User: The target is a TrkA-N domain-containing protein from Halobacteria.

Target sequence: MADISAIVAGPDAEDLAGELESHDVAVSHIDGAVTGGTLDDAGIDDAALFVLTDLTEATGIAVAKERNPDVRAIVYATETLPEFAKGQTDLAVDPDLLSAAVVADELVADA

Starting minibinder: SRKMTLEEALALSLIQYYAFDEIFKVAYELQDETGDKRIVRNAFKAMLKIVRPTHKLIDEAMKEQ

In silico complex, binder last:
Amino acid sequence: MADISAIVAGPDAEDLAGELESHDVAVSHIDGAVTGGTLDDAGIDDAALFVLTDLTEATGIAVAKERNPDVRAIVYATETLPEFAKGQTDLAVDPDLLSAAVVADELVADA
Amino acid sequence: SRKMTLEEALALSLIQYYAFDEIFKVAYELQDETGDKRIVRNAFKAMLKIVRPTHKLIDEAMKEQ
Repeated sequence: MADISAIVAGPDAEDLAGELESHDVAVSHIDGAVTGGTLDDAGIDDAALFVLTDLTEATGIAVAKERNPDVRAIVYATETLPEFAKGQTDLAVDPDLLSAAVVADELVADA
Repeated sequence: SRKMTLEEALALSLIQYYAFDEIFKVAYELQDETGDKRIVRNAFKAMLKIVRPTHKLIDEAMKEQ
């Protein structure tokens, strides 16, 4: 298996985690607050992908990047990206426009 | 001293989210007006100085639950 792991933070109604796992990506979940502590527990240091679906936790993007500058930060949410997160988010995708299957294919292809 | 509950720490973080979103609208407007790219960069650094201790409060509160 390629050494690819991902963190999915927030609700995952579209089952992006399942689509990533179908590509042999190891997925860890953060079910609540995204902090330095929960990111460390989820394995941020070794993660290739950090996916955020709950934009109230968008300050966590900056912390994820501080812990692991190489992580790709993806927002998978219908809401507008807050202004403070614009510079730290590598990809913002609306689930109403692109399915989890399509997004997972794109994220893995770029690995 | 009194420790924050998890609910209080999360409410603080949410208030900060909305505050940062509004503050950065202003920072971007000022940066566009002046051409000074330090404005948004310095706002981001200041935000992190607040976010880090807020996240520590959340982490501490989660341990107390």

All structures and binding effects here are computed predictions, not measurements.

The first candidate puts phenylalanine in place of the binder's Tyr17, and tyrosine in place of its Phe44 and His55. On the target, Tyr17 touches Leu55, Thr56, Pro82 and Phe84; Phe44 touches Ala62 and Gln88; and His55 lies against Thr35 and Val63, hydrogen-bonding to Thr59 and the Val34 backbone. Is it predicted to bind more tightly than the start?

Model: No; predicted binding is far weaker. No reliable bound structure emerges to show which replacement is responsible. The start remains the running best.

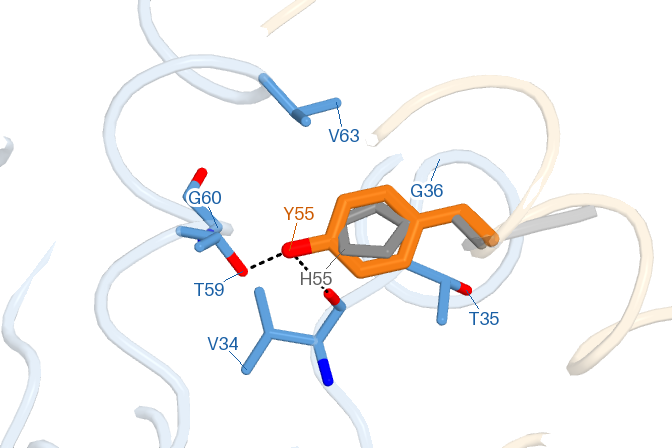
Tyrosine (orange) in place of binder His55 (gray), with target Val34, Thr35, Thr59 and Val63 (blue). Here and below, any dashes link polar atoms that lie close in one sampled model; the text goes by what most predictions agree on, which may be fewer bonds.

User: Determine whether predicted binding rises with only the tyrosines in place of Phe44 and His55, by target Gln88 and Thr59 respectively.

Model: No, it is predicted to fall sharply, again without a dependable pose. Keeping Tyr17 is no rescue. Tyrosine may be too long for histidine's hydrogen-bonding site, though neither replacement is isolated.

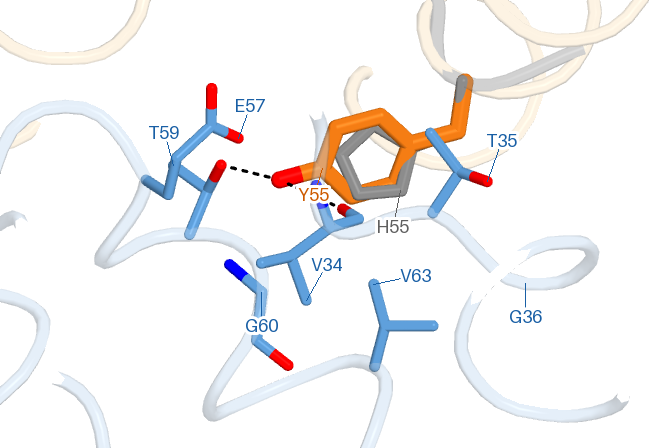
Tyrosine in place of binder His55, with target Thr35, Glu57 and Thr59.

User: Take valine in place of Tyr17, leucine in place of His55, and methionine in place of Phe24, which rests on target Glu83 and Phe84. Is this expected to be a stronger binder?

Model: No, it is modelled as far weaker, and its placement is uncertain. Losing three rings, along with histidine's hydrogen bonds, plausibly undermines both helices' contacts.

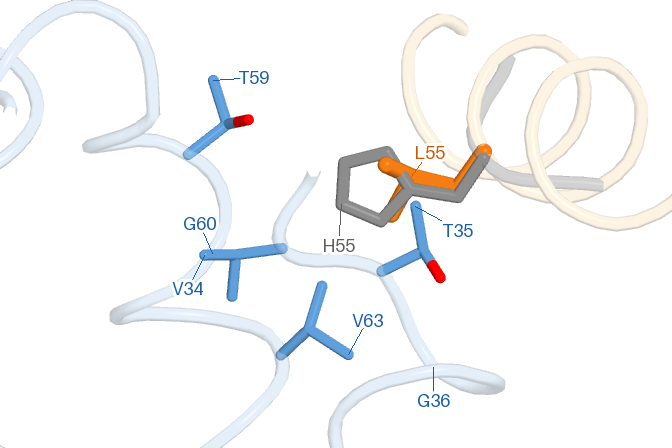
Leucine in place of binder His55, overlaid on the earlier pose, with target Val34, Thr35 and Thr59.

User: I need a binder predicted to be at least as good as the running best. Consider phenylalanine in place of Tyr17, tyrosine in place of Phe24, and glutamate in place of Asp21, which touches target Pro82 and Phe84 and hydrogen-bonds to the Glu83 backbone. Does that clear the bar?

Model: No, it is predicted to fall short, and it docks differently. Phe17 meets target Leu81, Lys86, Thr89 and Ala92; Glu21 forms a salt bridge with target Lys86; and Tyr24 grazes target Ala92 and Val93. The move suggests that the trio fits the original site less well.

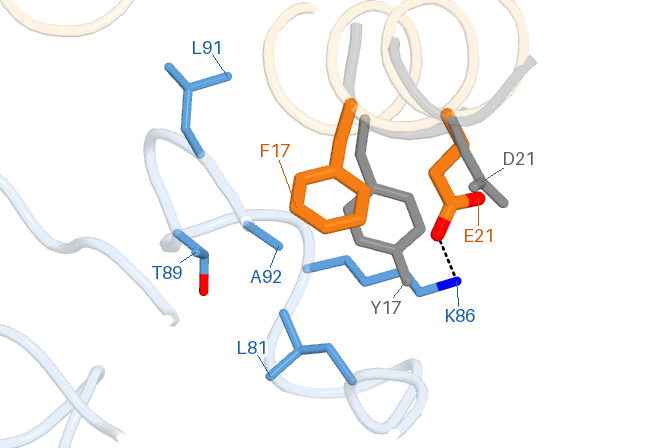
Phenylalanine and glutamate in place of binder Tyr17 and Asp21, with the old binder overlaid on the new pose beside target Leu81, Lys86 and Thr89.

User: Suppose glutamate goes in place of Asp21 and tyrosine in place of Asp59, which hydrogen-bonds to target Thr35 and the Gly37 backbone. What happens?

Model: Binding is expected to weaken greatly, with no trustworthy pose. Target Gly37 lies near a helix start, where exposed backbone amides often favor aspartate, so losing Asp59 may contribute.

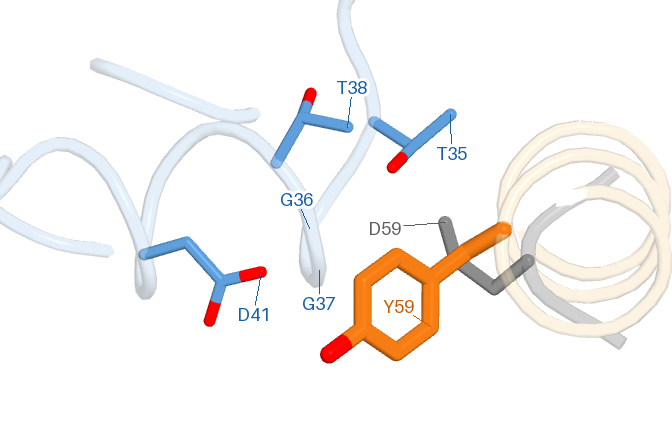
Tyrosine in place of binder Asp59, overlaid on the earlier pose, with target Thr35 and Gly37.

User: Classify the computed effect on binding of lysine in place of that same Asp59, plus tyrosine in place of Lys25, which touches target Glu83.

Model: Greatly decreased, in the prediction. The pose is unresolved, but a positive charge probably suits that helix start poorly, and tyrosine removes a positive charge near target Glu83.

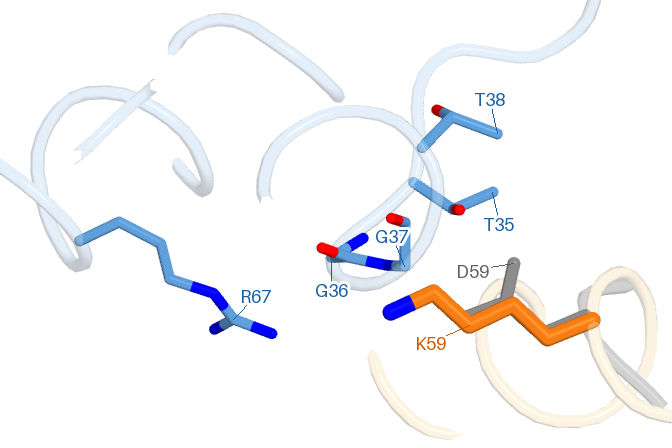
Lysine in place of binder Asp59, overlaid on the earlier pose, with target Thr35, Gly37 and Arg67.

User: Is it predicted to bind more tightly with tryptophan in place of Asp21, the partner of target Glu83's backbone, and glutamate in place of Phe44, beside target Ala62 and Gln88?

Model: No; computed binding is weaker. Trp21 touches target Pro82 without the backbone hydrogen bond, and Glu44 only brushes target Gly87 and Gln88. Binder Lys25 loses target Glu83, and His55 trades its bond to target Thr59 for the Gly36 backbone. Tyr17 gains a bond to the target's Leu55 backbone and Leu48 reaches target Ala62, apparently too little compensation.

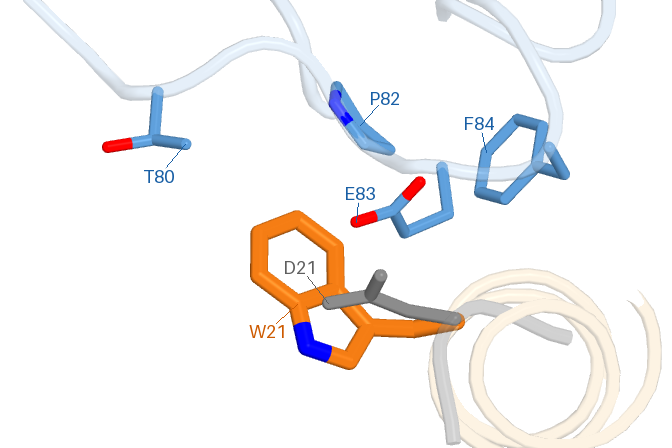
Tryptophan in place of binder Asp21, with target Pro82, Glu83 and Phe84.

User: Determine whether modelled binding rises with glutamate in place of both Leu14 and Asp32, and tyrosine in place of Phe44. Leu14 touches target Thr56; Asp32 has no lasting contact.

Model: Yes, predicted binding rises, and all three carry into the running best. Tyr44 lies against target Phe84 and Gln88 and hydrogen-bonds to the Phe84 backbone, while neither glutamate holds a contact. Binder Tyr28 leaves target Glu83 to bond with the Gly87 backbone, and Leu48 gains target Ala62 and Val63. Tyr17 loses target Leu55, and His55 its bond to target Val34.

Adding a hydroxyl while keeping the ring plausibly helps, although the glutamates may contribute. Since Tyr44 is tolerated here, Tyr55 becomes the likelier culprit earlier.

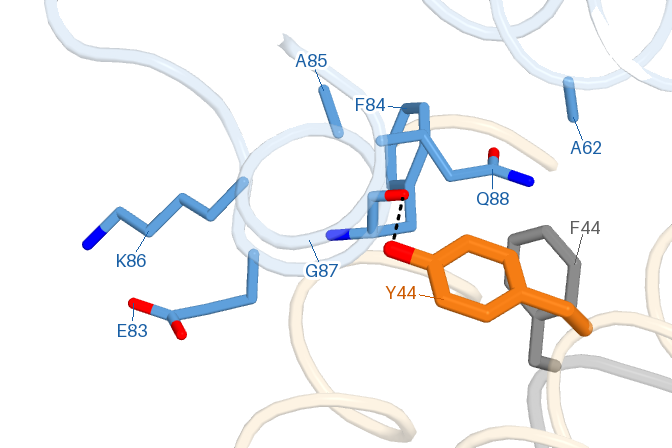
Tyrosine in place of binder Phe44, with target Ala62, Phe84 and Gln88.

User: Is it modelled as a stronger binder with asparagine in place of both Asp21 and Lys25, and leucine in place of Phe24? All three contact target Glu83.

Model: No, it is predicted to be much weaker, with no settled placement. Removing two charges and a ring may disrupt the fit around target Glu83 and Phe84.

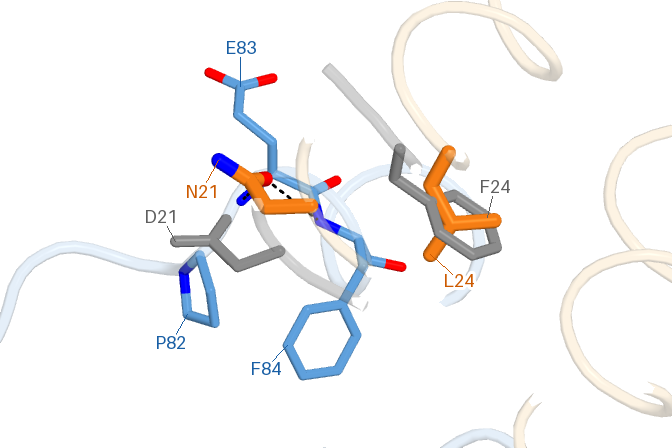
Asparagine and leucine in place of binder Asp21 and Phe24, with target Pro82, Glu83 and Phe84.

User: At that same patch, put isoleucine in place of Asp21 and methionine in place of Phe24. Add tyrosine in place of Ile58, which touches target Thr35. Is this expected to at least match the running best?

Model: No, it falls far short in the prediction, and no clear pose forms. Isoleucine's side chain cannot make aspartate's hydrogen bond, one possible cause among several.

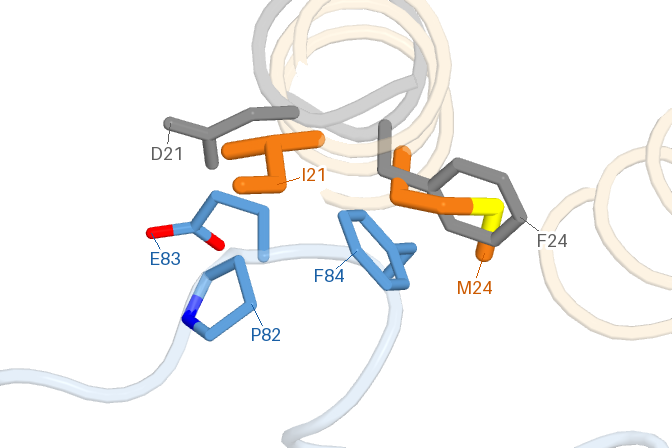
Isoleucine and methionine in place of binder Asp21 and Phe24, overlaid on the earlier pose, with target Pro82, Glu83 and Phe84.

User: Suppose alanine goes in place of Phe24, glutamine in place of Tyr44, and tyrosine in place of Asp59. Both old rings touch target Phe84, and Asp59 bonds to target Thr35 and Gly37. What happens?

Model: Binding is expected to weaken severely. There is no reliable structure to inspect, but the candidate probably sacrifices both aromatic packing and a polar anchor.

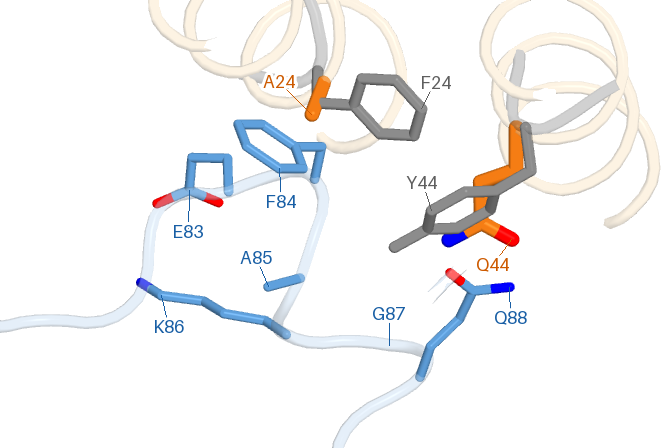
Glutamine and alanine in place of binder Tyr44 and Phe24, overlaid on the earlier pose, with target Glu83, Phe84 and Gln88.

User: Classify valine in place of Leu48, which touches target Ala62, Val63 and Glu66, together with tyrosine in place of His55, which touches target Thr35 and bonds to Thr59.

Model: Modelled binding is greatly decreased, and the pose is uncertain. Every candidate with Tyr55 fares badly, consistent with crowding, though the shorter valine could also lose packing.

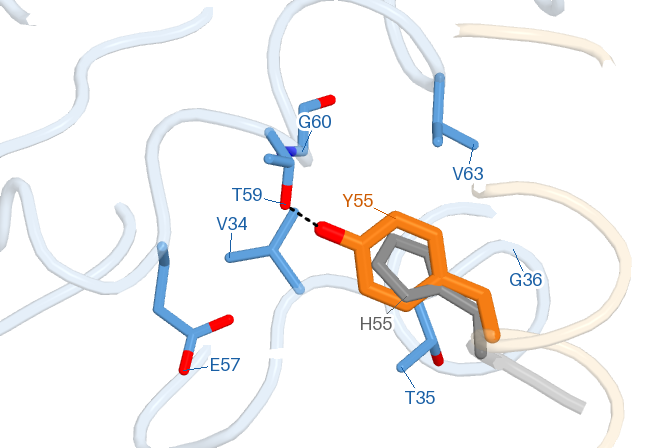
Tyrosine in place of binder His55, with target Thr35, Thr59 and Val63.

User: Neither Ser13 nor Val26 keeps steady contact with the target. With arginine in place of Ser13 and isoleucine in place of Val26, is computed binding tighter?

Model: Yes, it is predicted to be tighter, and both join the running best. Arg13 forms a salt bridge with target Glu57, while Ile26 has no lasting contact. Binder Met62 gains target Ala33; Tyr17 and Asp21 lose packing against target Thr56 and Phe84, respectively. A long, positive side chain reaching an unpartnered acid is the likely benefit, though Ile26 could help indirectly.

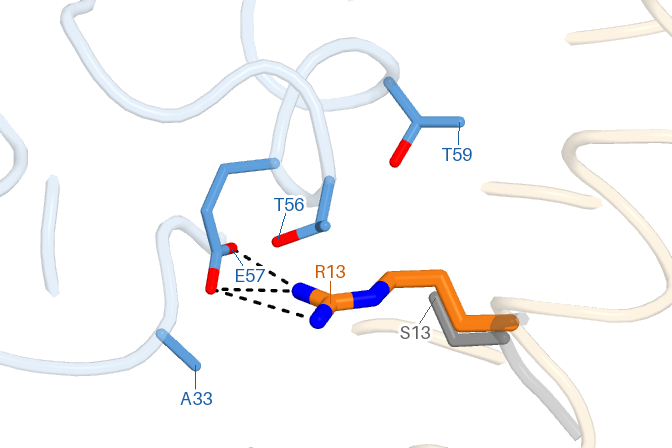
Arginine in place of binder Ser13, with target Thr56 and Glu57.

User: Determine whether predicted binding rises with lysine in place of that Arg13, methionine in place of Phe20, and isoleucine in place of Val51. Phe20 touches target Thr59 and Phe84; Val51 touches target Thr59.

Model: No, computed binding falls steeply. Lys13 keeps the salt bridge, Met20 retains only target Phe84, and Ile51 adds target Val63. Binder Tyr17 gains target Leu55 and Thr56, while Leu48 loses target Val63 and Met62 loses target Ala33. The missing Phe20 ring may matter, but these mixed changes do not explain so large a drop.

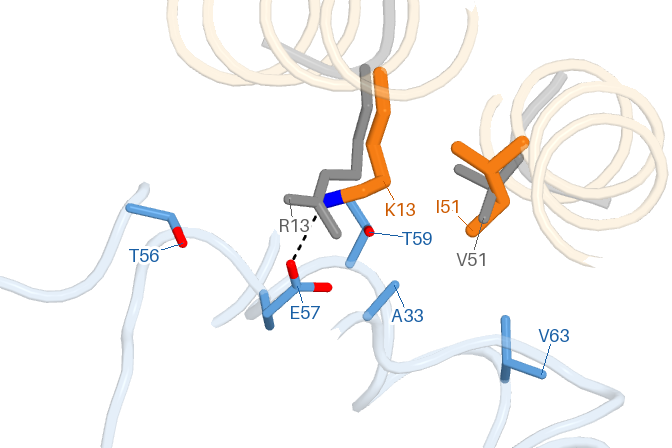
Lysine and isoleucine in place of binder Arg13 and Val51, with target Glu57, Thr59 and Val63.

User: Is it expected to be stronger with glutamate in place of Asp21, now contacting target Pro82 and Glu83, and isoleucine in place of Phe24, against target Glu83 and Phe84?

Model: No, it is predicted to be far weaker. Yet Ile24 keeps the same partners, and Glu21 touches target Pro82 and Glu83 while bonding to the Glu83 and Phe84 backbones. The contacts leave this unexplained; glutamate's flexibility or the lost flat ring might be costly.

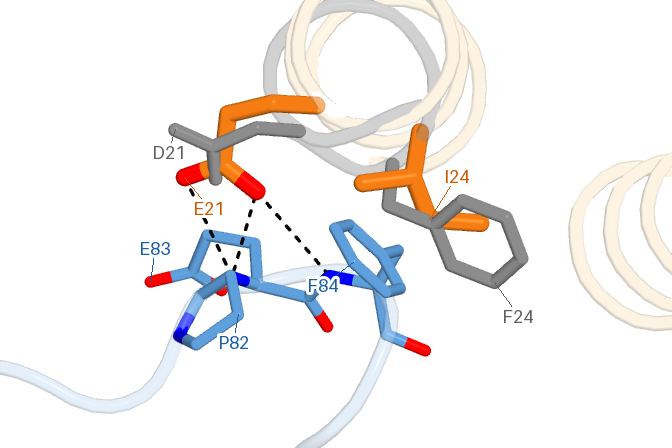
Glutamate and isoleucine in place of binder Asp21 and Phe24, with target Pro82, Glu83 and Phe84.

User: Consider leucine in place of Tyr17, by target Pro82 and Phe84; arginine in place of Leu48, by target Ala62, Val63 and Glu66; and glutamate in place of Ile58, by target Thr35. Is this modelled as at least as good as the running best?

Model: No, predicted binding falls far short, without a convincing pose. Charges at two nonpolar packing positions may be unfavorable, as may losing the ring beside the target's proline.

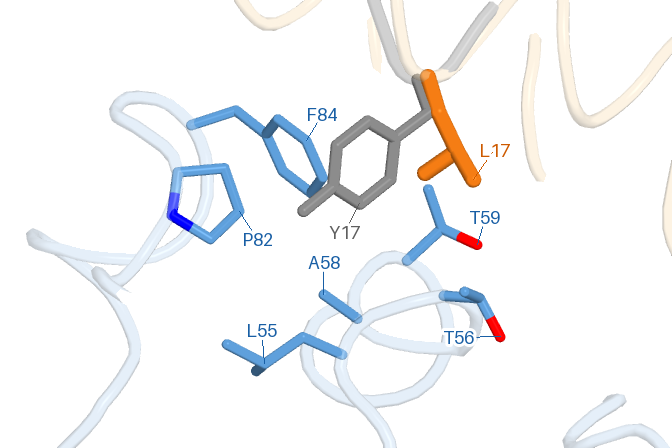
Leucine in place of binder Tyr17, with target Leu55, Pro82 and Phe84.

User: Suppose leucine goes in place of Phe24, against target Glu83 and Phe84, and tyrosine in place of Ile58, against target Thr35. What happens?

Model: Binding is expected to weaken greatly, and the binder cannot be placed reliably. Leucine may cover target Phe84 less well, or tyrosine may crowd target Thr35.

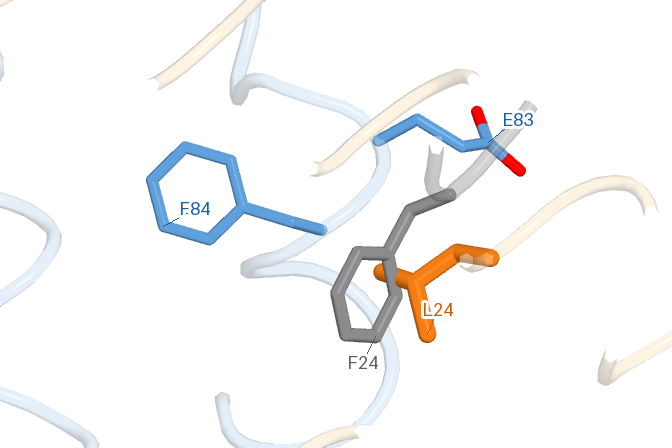
Leucine in place of binder Phe24, with target Glu83 and Phe84.

User: Which design is best overall?

Model: The one carrying Arg13, Glu14, Ile26, Glu32 and Tyr44, predicted to bind far better than the start: SRKMTLEEALALREIQYYAFDEIFKIAYELQEETGDKRIVRNAYKAMLKIVRPTHKLIDEAMKEQ

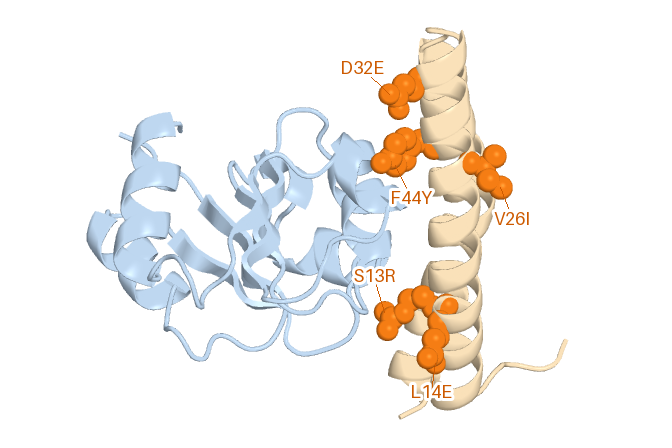
The final complex, with the target pale blue, the binder pale orange, and side chains that differ from the start as orange spheres.

User: What does this target want from a binder?

Model: The predictions favor surrounding target Phe84 with the binder's aromatic Tyr17, Phe20, Phe24 and Tyr44, plus Met47. They favor hydrogen bonds to the nearby target backbone from a short Asp21 and from Tyr28 and Tyr44.

Along the binder's second helix, they favor nonpolar Leu48, Val51, Ile58 and Met62, a compact His55 bonding to target Thr59, and Asp59 bonding to target Thr35 and Gly37. Positive Arg13 and Arg52 pair with target Glu57 and Glu66.

They disfavor replacing Asp21, Phe24, His55 or Asp59, removing interface rings, or putting charges at packing positions 44, 48 and 58. Because the replacements all come in groups, each position's preference remains an inference.